How do you grip a protein surface where oily side chains, exposed backbone and charges of both signs lie side by side? Covering the nonpolar parts frees water, but any polar group buried along the way loses its water and needs a new partner. That is the problem posed by our target, an XRE family transcriptional regulator from Corynebacterium.

Here is the target, possibly one domain of the full protein: MMDTISAPRFRVRPGVLDHIMRTRRLQTEEQLAAALGTNVDRLGDMRAGAPVTARMALHIATLQGDGDFIAGYCEPIAA

And here is our starting antibody Fv: VH: DVQLQESGPSLVKPSQTLSLTCSVTGDSIDNHFWSWIRKFPGNRLEYMGYVFYGDIKKYNPSLKSRISITRDTSKNQYYLDLNSVTTEDTATYYCANNDGEYWGQGTLVTVSA VL: DIVLTQSPATLSVTPGNSVSLSCRASQSVDTSLHWYQQKSHESPRLLIKYASTLQSGIPSRFRGRGRGTRFRLSINSVETEDFGMYFCQQLLRSPPTFGGGTKLEIK

Here is the predicted structure of the unmutated complex.
């Protein structure tokens, strides 16, 4: 619930979500949503470029074993 | 349009700290991941690290004990500090946004006794 | 670190001919690969993002393709302004790494 205008906002880079499915051997959107701690509707929004929080961006990097390398998985959204 | 300009010394002695500034105009530094990249003699490019607002940053592990990248939103600038330099740190240093859309002109820094 | 191997190291071409430059990654980078041009005494210039997305202001004679570990940059009908260095960069895994470059020079 941290949708303040001052908090960093991101968009998931093209292809990243499909890459996660391949590396973690996830077969369905429900499995991917569960791995990300979200739901299928929100996941669809993310695939379409909807903003994600810094917390989600960090979760994606950590899930992929790349520590806190947010820049590899997400792009910043201009304010 | 977004413009970047590196500034700092062109000559640094071994064991000293190399300190550079990137001045950004045309956009807020809060809107991009900002990186430092260097080009060695022989055309080899090395990514050094990036910084972003909110203390989000990552350094190349080959440099992590020597490198610091910081920023100042009020001046719309970000900075490189590379400590304990040797002649192997002689390179042209570029500031850039992380996806490479905007680059400074580059500044040659020579490390020599 | 992911190693990017560019080949050939040098490519000599007569203007008007077409060329293809190779970039091979030591492990999959999916489509997180950018292409840059750098001419003497200039900063790198972004040509292609995400393997195949041509950047604004870049002539359509440039085309990128590839996925995974094998990538190519094609220049259809090389022009004299195209001579210089070309680098690939992967951005999927920390640290981002660059290839060693291909020098495109006049024959």
């Amino acid at each position: 619930m941290m949708d303040t205008i001052s908090a960093p906002r991101f968009r998931v880079r093209p292809g990243v979500l499909d890459h996660i499915m391949r590396t973690r051997r996830l077969q369905t959107e429900e499995q991917l949503a569960a791995a990300l701690g979200t739901n299928v509707d929100r996941l669809g929004d993310m695939r379409a470029g909807a903003p994600v929080t810094a917390r989600m961006a960090l979760h994606i990097a950590t899930l992929q074993g790349d520590g806190d390398f947010i820049a590899g998985y997400c792009e910043p959204i201009a304010a | 349009d977004v413009q970047l300009q590196e500034s700092g010394p062109s000559l640094v002695k071994p064991s000293q700290t190399l300190s550079l500034t990137c001045s950004v105009t045309g956009d807020s530094i809060d809107n991009h991941f900002w990186s430092w990249i260097r080009k060695f003699p022989g055309n080899r490019l090395e990514y050094m690290g990036y910084v972003f607002y909110g203390d989000i940053k990552k350094y190349n592990p080959s440099l992590k004990s020597r490198i610091s990248i910081t920023r100042d939103t009020s001046k719309n600038q970000y900075y490189l500090d590379l400590n304990s330099v040797t002649t192997e740190d002689t390179a042209t240093y570029y500031c850039a946004n992380n996806d490479g859309e905007y680059w400074g002109q580059g500044t040659l820094v020579t490390v020599s006794a | 670190d992911i190693v990017l191997t560019q080949s050939p190291a040098t490519l000599s071409v007569t203007p008007g001919n077409s060329v293809s430059l190779s970039c091979r990654a030591s492990q999959s980078v999916d489509t997180s690969l950018h292409w840059y041009q750098q001419k003497s005494h200039e900063s790198p210039r972004l040509l292609i993002k995400y393997a195949s997305t041509l950047q604004s202001g870049i002539p359509s004679r440039f085309r990128g393709r590839g996925r995974g570990t094998r990538f190519r940059l094609s220049i259809n009908s090389v022009e004299t302004e195209d001579f210089g260095m070309y680098f690939c960069q992967q951005l999927l895994r920390s640290p981002p790494t660059f290839g060693g470059g291909t020098k495109l020079e006049i024959k």

Binder residues are marked HC or LC, for heavy or light chain, and numbered sequentially along each chain. All others belong to the target. Every structure and verdict here reflects how a computer model sees the interface, and none comes from an experiment.

At the start, aromatic HC side chains cover target Phe10, Phe69, Ala71 and Pro76, while salt bridges reach Arg13, Arg22, Asp66 and Asp68. Each mutant is made from the running best and compared with it.

## HC N98Y

We begin in CDR-H3 with HC N98Y, which is predicted to improve binding. The asparagine only grazes target Arg13 and Ala71, whereas tyrosine lies against both and also reaches Phe69 and Gly72. Elsewhere, HC Phe33 gains target Ile70, while the LC loses hydrogen bonds to Glu75 and Tyr73. The broad ring probably fills space that asparagine leaves open. This mutant becomes the running best.

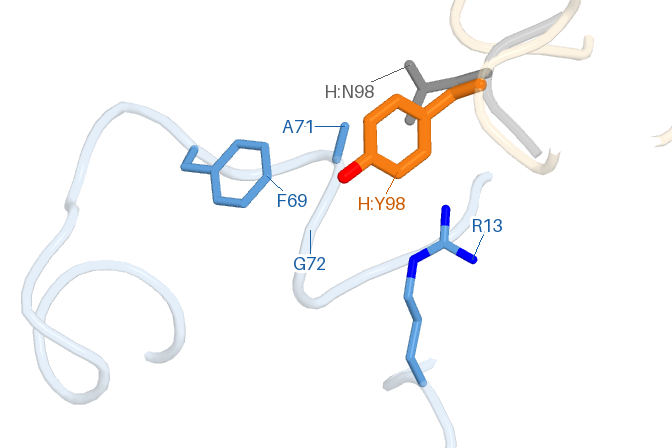
HC N98Y beside target Arg13, Phe69, Ala71 and Gly72, with the old side chain gray, the new one orange and target residues blue. These views use one predicted model apiece and draw its polar contacts as dashes; the description keeps to bonds found in a majority of the models.

## HC F52R

For HC F52R, in CDR-H2, the predicted effect is strongly negative. The phenylalanine rests against target Pro8, Phe10 and Pro76, and with arginine the complex has no reliable modelled arrangement. A charge is presumably a poor substitute for a ring among these nonpolar neighbors.

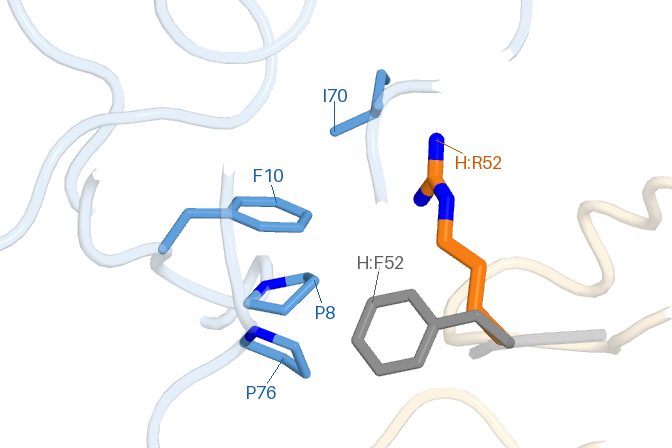
HC F52R with target Pro8, Phe10, Ile70 and Pro76.

## HC Y98P

Back in CDR-H3, HC Y98P comes out behind in the prediction. Where tyrosine spans target Arg13, Phe69, Ala71 and Gly72, proline just brushes Ala71. Its small ring cannot reach as far and may also constrain the loop. We keep the tyrosine.

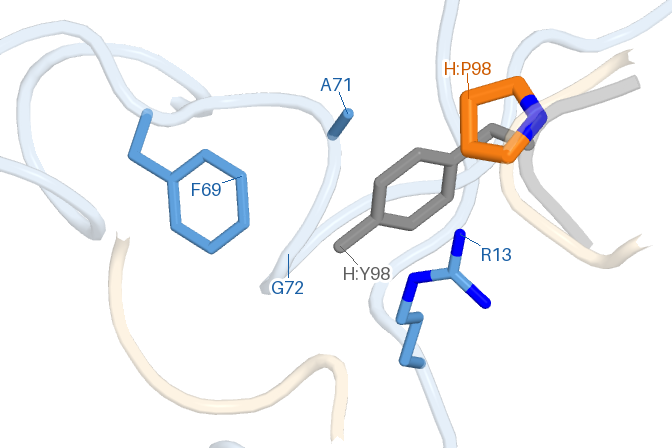
HC Y98P near target Arg13, Phe69, Ala71 and Gly72.

## LC S94A

The replacement LC S94A, in CDR-L3, brings a predicted gain. Serine and alanine both touch target Phe69, and elsewhere a hydrogen bond to Ser6 and a salt bridge to Asp68 disappear, so the contacts offer no clear explanation. Perhaps a plain methyl group suits the neighboring ring better than a hydroxyl does. LC Ala94 joins the running best.

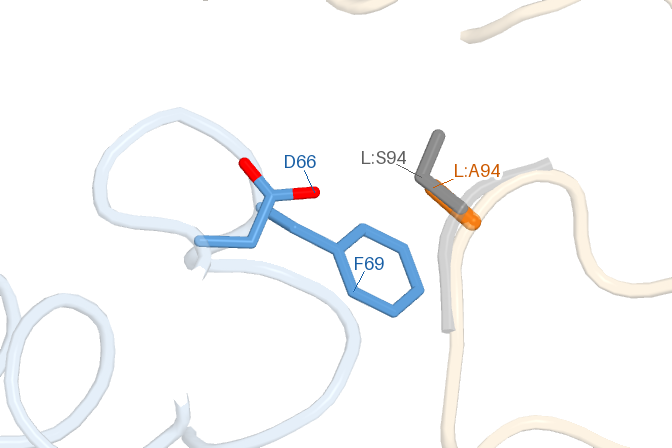
LC S94A alongside target Asp66 and Phe69.

## HC D99N

With HC D99N, in CDR-H3, predicted binding is essentially unchanged. Aspartate forms a salt bridge with target Arg13 but sits near the negative Glu75, while neutral asparagine hydrogen-bonds to both. Giving up an attraction and a repulsion together may roughly balance out. The running best retains aspartate.

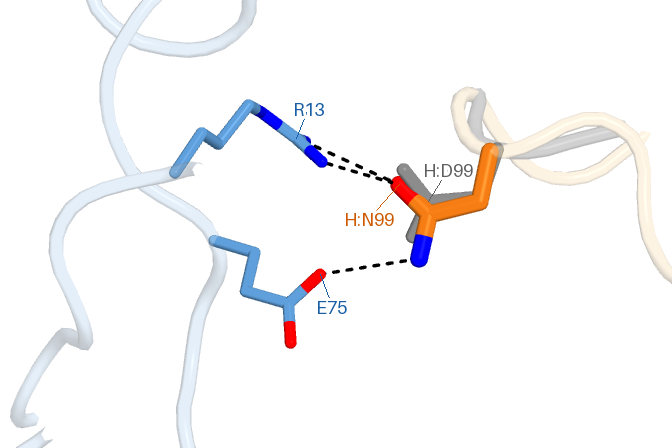
HC D99N with target Arg13 and Glu75.

## HC N31Q and LC L91F

Pairing HC N31Q in CDR-H1 with LC L91F in CDR-L3 is predicted to destabilize the complex severely. HC Asn31 sits against target Ala78, but the longer glutamine only skims the stretch from Pro76 to Ala79. At LC 91, leucine and phenylalanine both lie loosely near target Phe69 and Gly72, with the ring also approaching Arg13. This mutant alone cannot tell us which replacement is responsible.

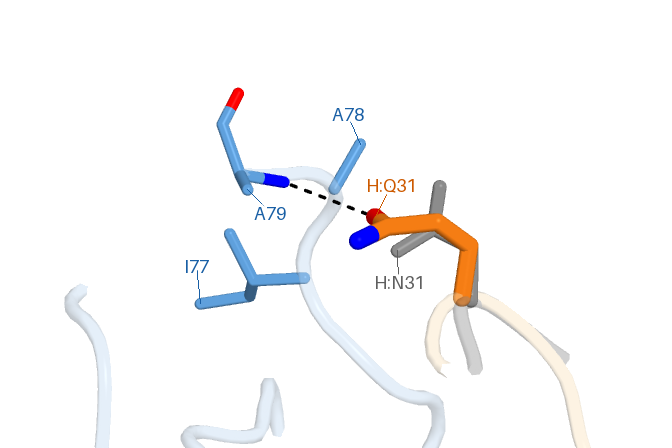
HC N31Q next to target Ile77, Ala78 and Ala79.

## LC L91F

On its own, LC L91F is predicted to impair binding. Like leucine, the ring makes only glancing contact with target Phe69 and Gly72, and although LC Pro96 now meets Phe69, nothing in the contacts explains the setback. It is milder than the previous one, suggesting that HC Gln31 adds a cost in that pair. We keep neither.

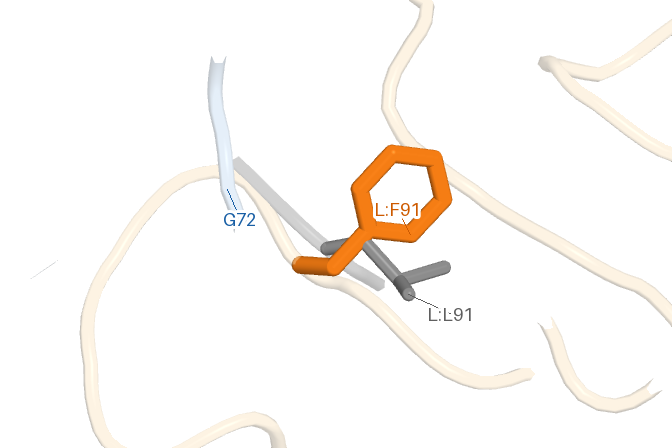
LC L91F near target Gly72.

## HC F33L and LC A94W

Combining HC F33L in CDR-H1 with LC A94W gives a large predicted loss. HC Phe33 covers target Phe10, Ile70, Ala71 and Pro76, and leucine holds only the last two. Tryptophan at LC 94 finds no partner beyond target Phe69, which alanine already touches, and HC Tyr98 slips off Gly72. Lost nonpolar coverage and added bulk could both contribute.

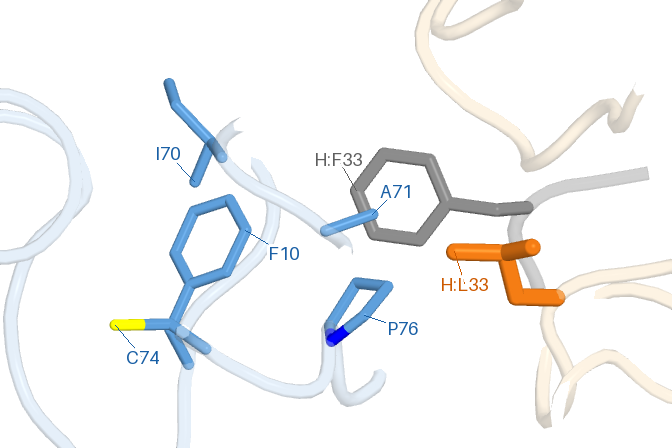
HC F33L among target Phe10, Ile70, Ala71, Cys74 and Pro76.

## HC Y98L and LC Y50S

The mutant carrying HC Y98L and, in CDR-L2, LC Y50S falls behind in the prediction. Of the target residues beneath HC Tyr98, leucine retains only Ala71. Meanwhile, LC Tyr50 hydrogen-bonds to target Arg13 and leans on Pro14, and serine maintains neither contact. Both replacements withdraw a ring from around Arg13, so either could matter.

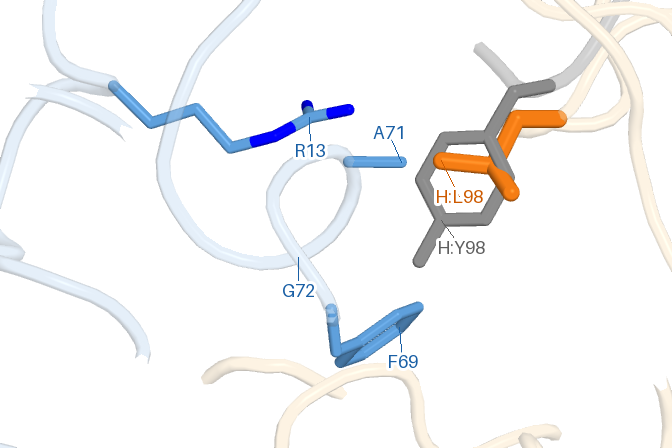
HC Y98L with target Arg13, Phe69, Ala71 and Gly72.

## HC Y98F and LC L91F

Together, HC Y98F and LC L91F are predicted to stabilize the complex. HC Phe98 preserves the tyrosine's contacts with target Arg13, Phe69, Ala71 and Gly72, so the hydroxyl seems dispensable. LC Phe91 remains a light touch on Phe69 and Gly72, now also on Arg13. Target Phe69 gains LC Pro96 and loses HC Lys58.

Remember that LC L91F is unfavorable beside HC Tyr98. Removing the hydroxyl may help in itself, or it may make room for the other ring. Without HC Y98F alone, we cannot say. Both replacements enter the running best.

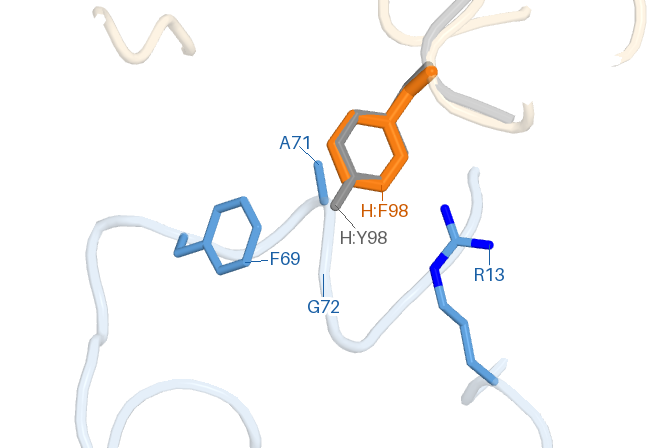
HC Y98F against target Arg13, Phe69, Ala71 and Gly72.

## HC F33R

Next comes HC F33R, which is predicted to impair binding sharply. The original ring nestles among target Phe10, Ile70, Ala71 and Pro76, while the arginine mutant yields no trustworthy docked structure. As at HC 52, the likely difficulty is burying a charge against a nonpolar surface.

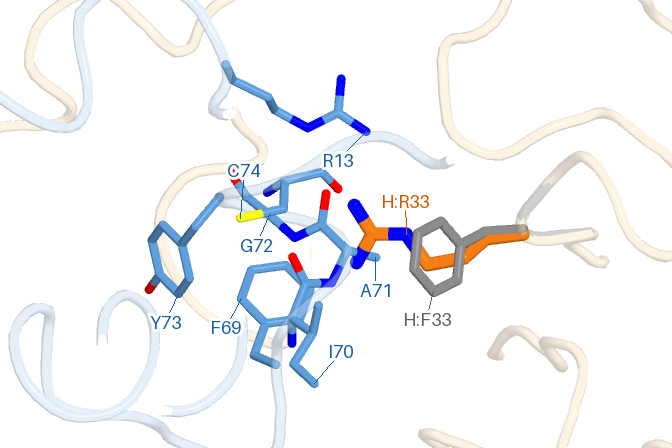
HC F33R, overlaid on the earlier design's pose, with target Arg13 and the stretch from Phe69 to Cys74.

## HC F98L

For HC F98L, the predicted loss is large. Leucine stays against target Ala71 but gives up Arg13, Phe69 and Gly72. Here the replacement stands alone, and it suggests that being hydrophobic is not enough. This position seems to need the reach and flat face of a ring.

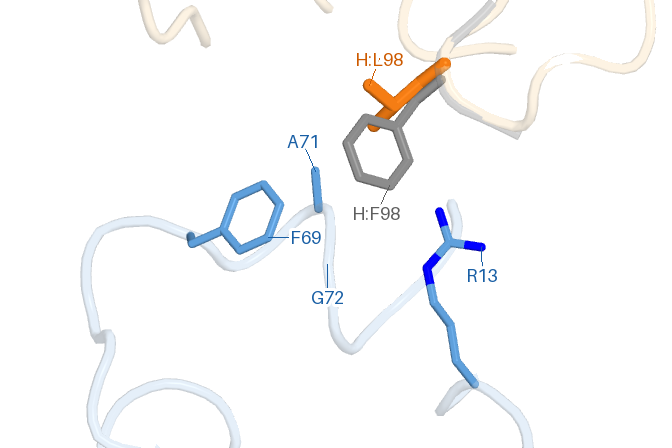
HC F98L beside target Arg13, Phe69, Ala71 and Gly72.

## HC N31V and LC A94E

The predicted effect of HC N31V with LC A94E is negative. Valine gives up the asparagine's contact with target Ala78 and merely brushes Pro76. Glutamate still touches target Phe69 and adds a backbone hydrogen bond to Asp66, but it brings a negative charge toward an acidic loop. HC Lys58 also switches its salt bridge from target Asp66 to Asp68. We cannot separate these effects.

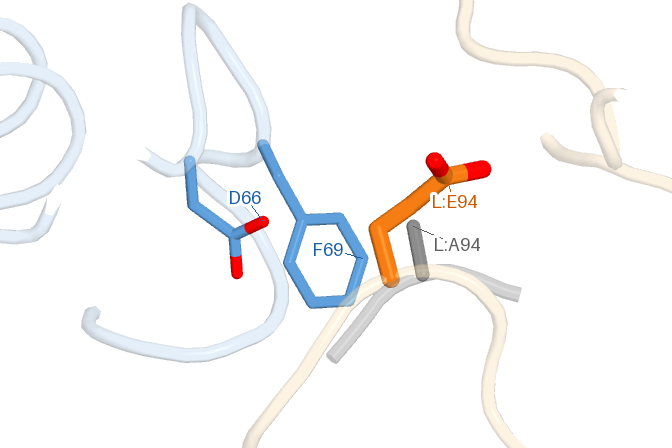
LC A94E with target Asp66 and Phe69.

## HC Y53F and LC L92Y

HC Y53F in CDR-H2, with LC L92Y in CDR-L3, is predicted to destabilize the complex. HC Phe53 keeps target Pro8 and adds Ser6. LC Tyr92 preserves the leucine's contact with target His19 and its backbone hydrogen bond to Tyr73, and adds a hydrogen bond to His19. These contacts do not account for the result, a reminder that extra interactions need not improve a design.

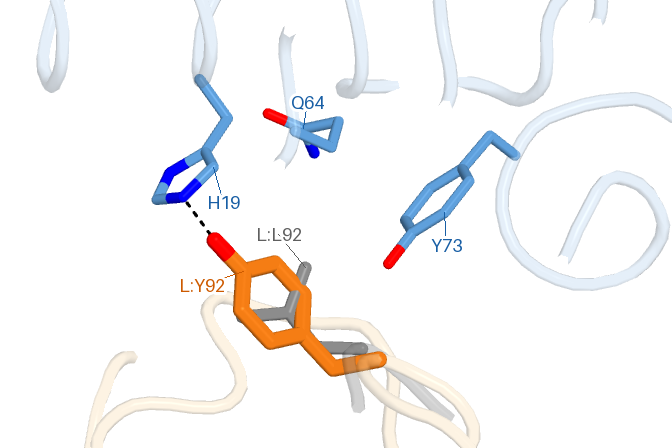
LC L92Y near target His19, Gln64 and Tyr73.

## LC Y50W and LC F91Y

Making LC Y50W and LC F91Y together leads to a predicted loss. Tryptophan keeps target Pro14 but loses the tyrosine's hydrogen bond and packing with Arg13. LC Tyr91 still skims target Phe69 and Gly72 but no longer Arg13, and HC Phe98 loses that arginine too. The pair may disturb the aromatic cradle around it.

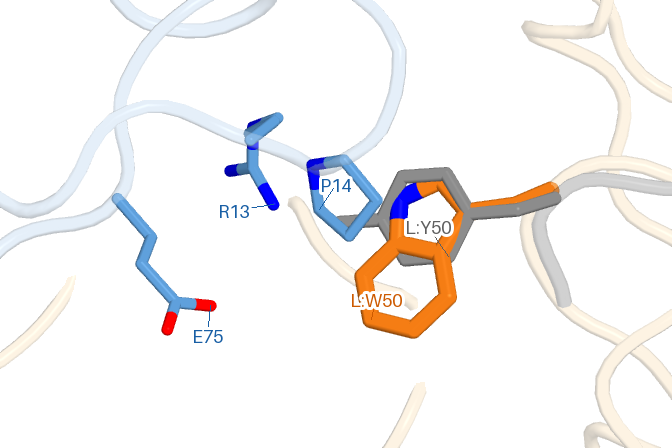
LC Y50W with target Arg13, Pro14 and Glu75.

## HC Y50G and LC F91I

HC Y50G in CDR-H2, combined with LC F91I, is predicted to impair binding. Glycine abandons the tyrosine's contacts with target Phe69 and Ala71, while isoleucine presses more firmly on Arg13 but leaves Phe69 and Gly72. HC Phe52 also trades target Pro8 and Phe10 for Ile70 and Ala71, perhaps moving into the vacated space. Neither replacement is tested separately.

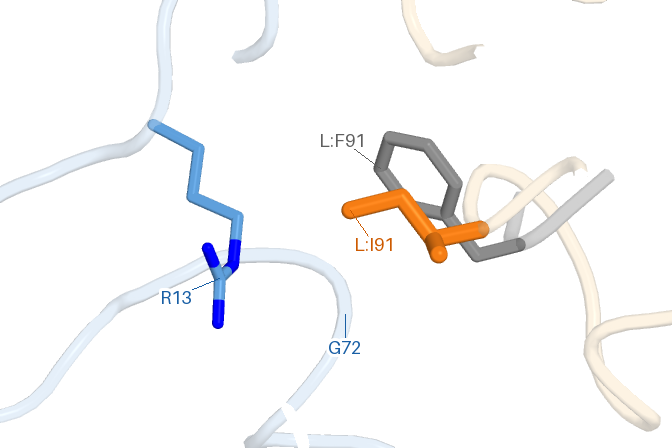
LC F91I beside target Arg13 and Gly72.

## LC D30S

In CDR-L1, LC D30S comes out behind in the prediction. Aspartate touches target His19 and forms a salt bridge with Arg22, whereas serine offers only a hydrogen bond to Arg22. The negative charge probably matters, especially with the positive framework residue LC Arg67 nearby.

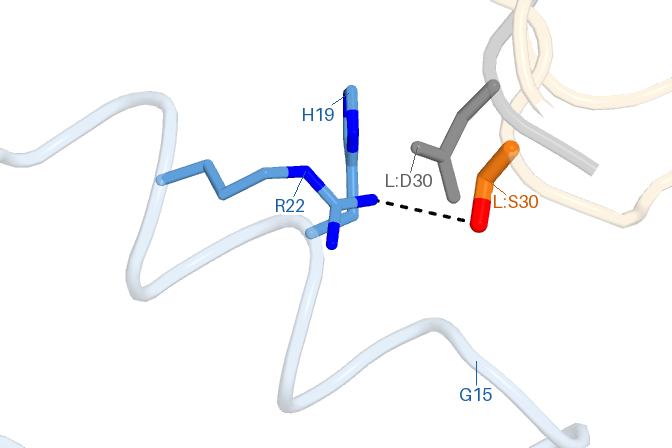
LC D30S with target Gly15, His19 and Arg22.

## HC F98D and HC D99N

With HC F98D and HC D99N, the predicted effect is strongly negative. HC Asp98 forms a salt bridge with target Arg13 but no longer covers Phe69, Ala71 or Gly72, and HC Asn99 has no lasting target contact. Since HC D99N alone makes little difference in an earlier design, losing the ring is the likelier cause.

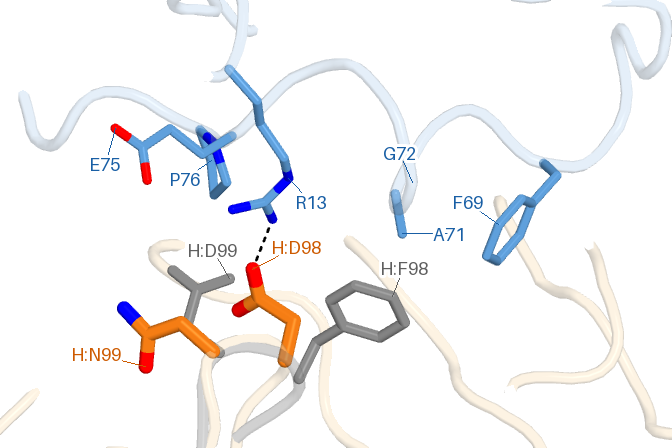
HC F98D and HC D99N with target Arg13, Phe69, Ala71, Gly72, Glu75 and Pro76.

## The resulting design

The overall best carries HC N98F, LC L91F and LC S94A. It comes out far ahead of the start in the prediction, with a confidently modelled interface.

Here is its sequence: VH: DVQLQESGPSLVKPSQTLSLTCSVTGDSIDNHFWSWIRKFPGNRLEYMGYVFYGDIKKYNPSLKSRISITRDTSKNQYYLDLNSVTTEDTATYYCANFDGEYWGQGTLVTVSA VL: DIVLTQSPATLSVTPGNSVSLSCRASQSVDTSLHWYQQKSHESPRLLIKYASTLQSGIPSRFRGRGRGTRFRLSINSVETEDFGMYFCQQFLRAPPTFGGGTKLEIK

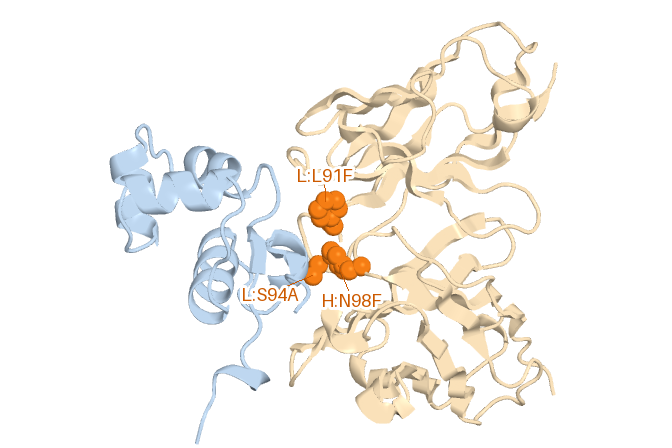
The whole final complex, with the target pale blue, the binder pale orange and side chains that differ from the start as orange spheres.

So what does this target want? The predictions favor an aromatic core: HC Phe33 and HC Phe52 over the patch around target Phe10 and Pro76, and a ring at HC 98 spanning Arg13, Phe69, Ala71 and Gly72. HC Tyr50 and LC Tyr50 also look worth keeping, although each is only changed as part of a pair. Beside target Phe69, a small nonpolar residue is favored at LC 94, and phenylalanine at LC 91 is supported only together with HC Phe98.

Around that core, the predictions favor aspartate at LC 30 facing target Arg22 and, more tentatively, asparagine at HC 31 beside Ala78. HC 99 accepts either aspartate or asparagine. They argue against arginine at HC 33 or HC 52, against leucine or proline at HC 98, and against trading that ring for a salt bridge.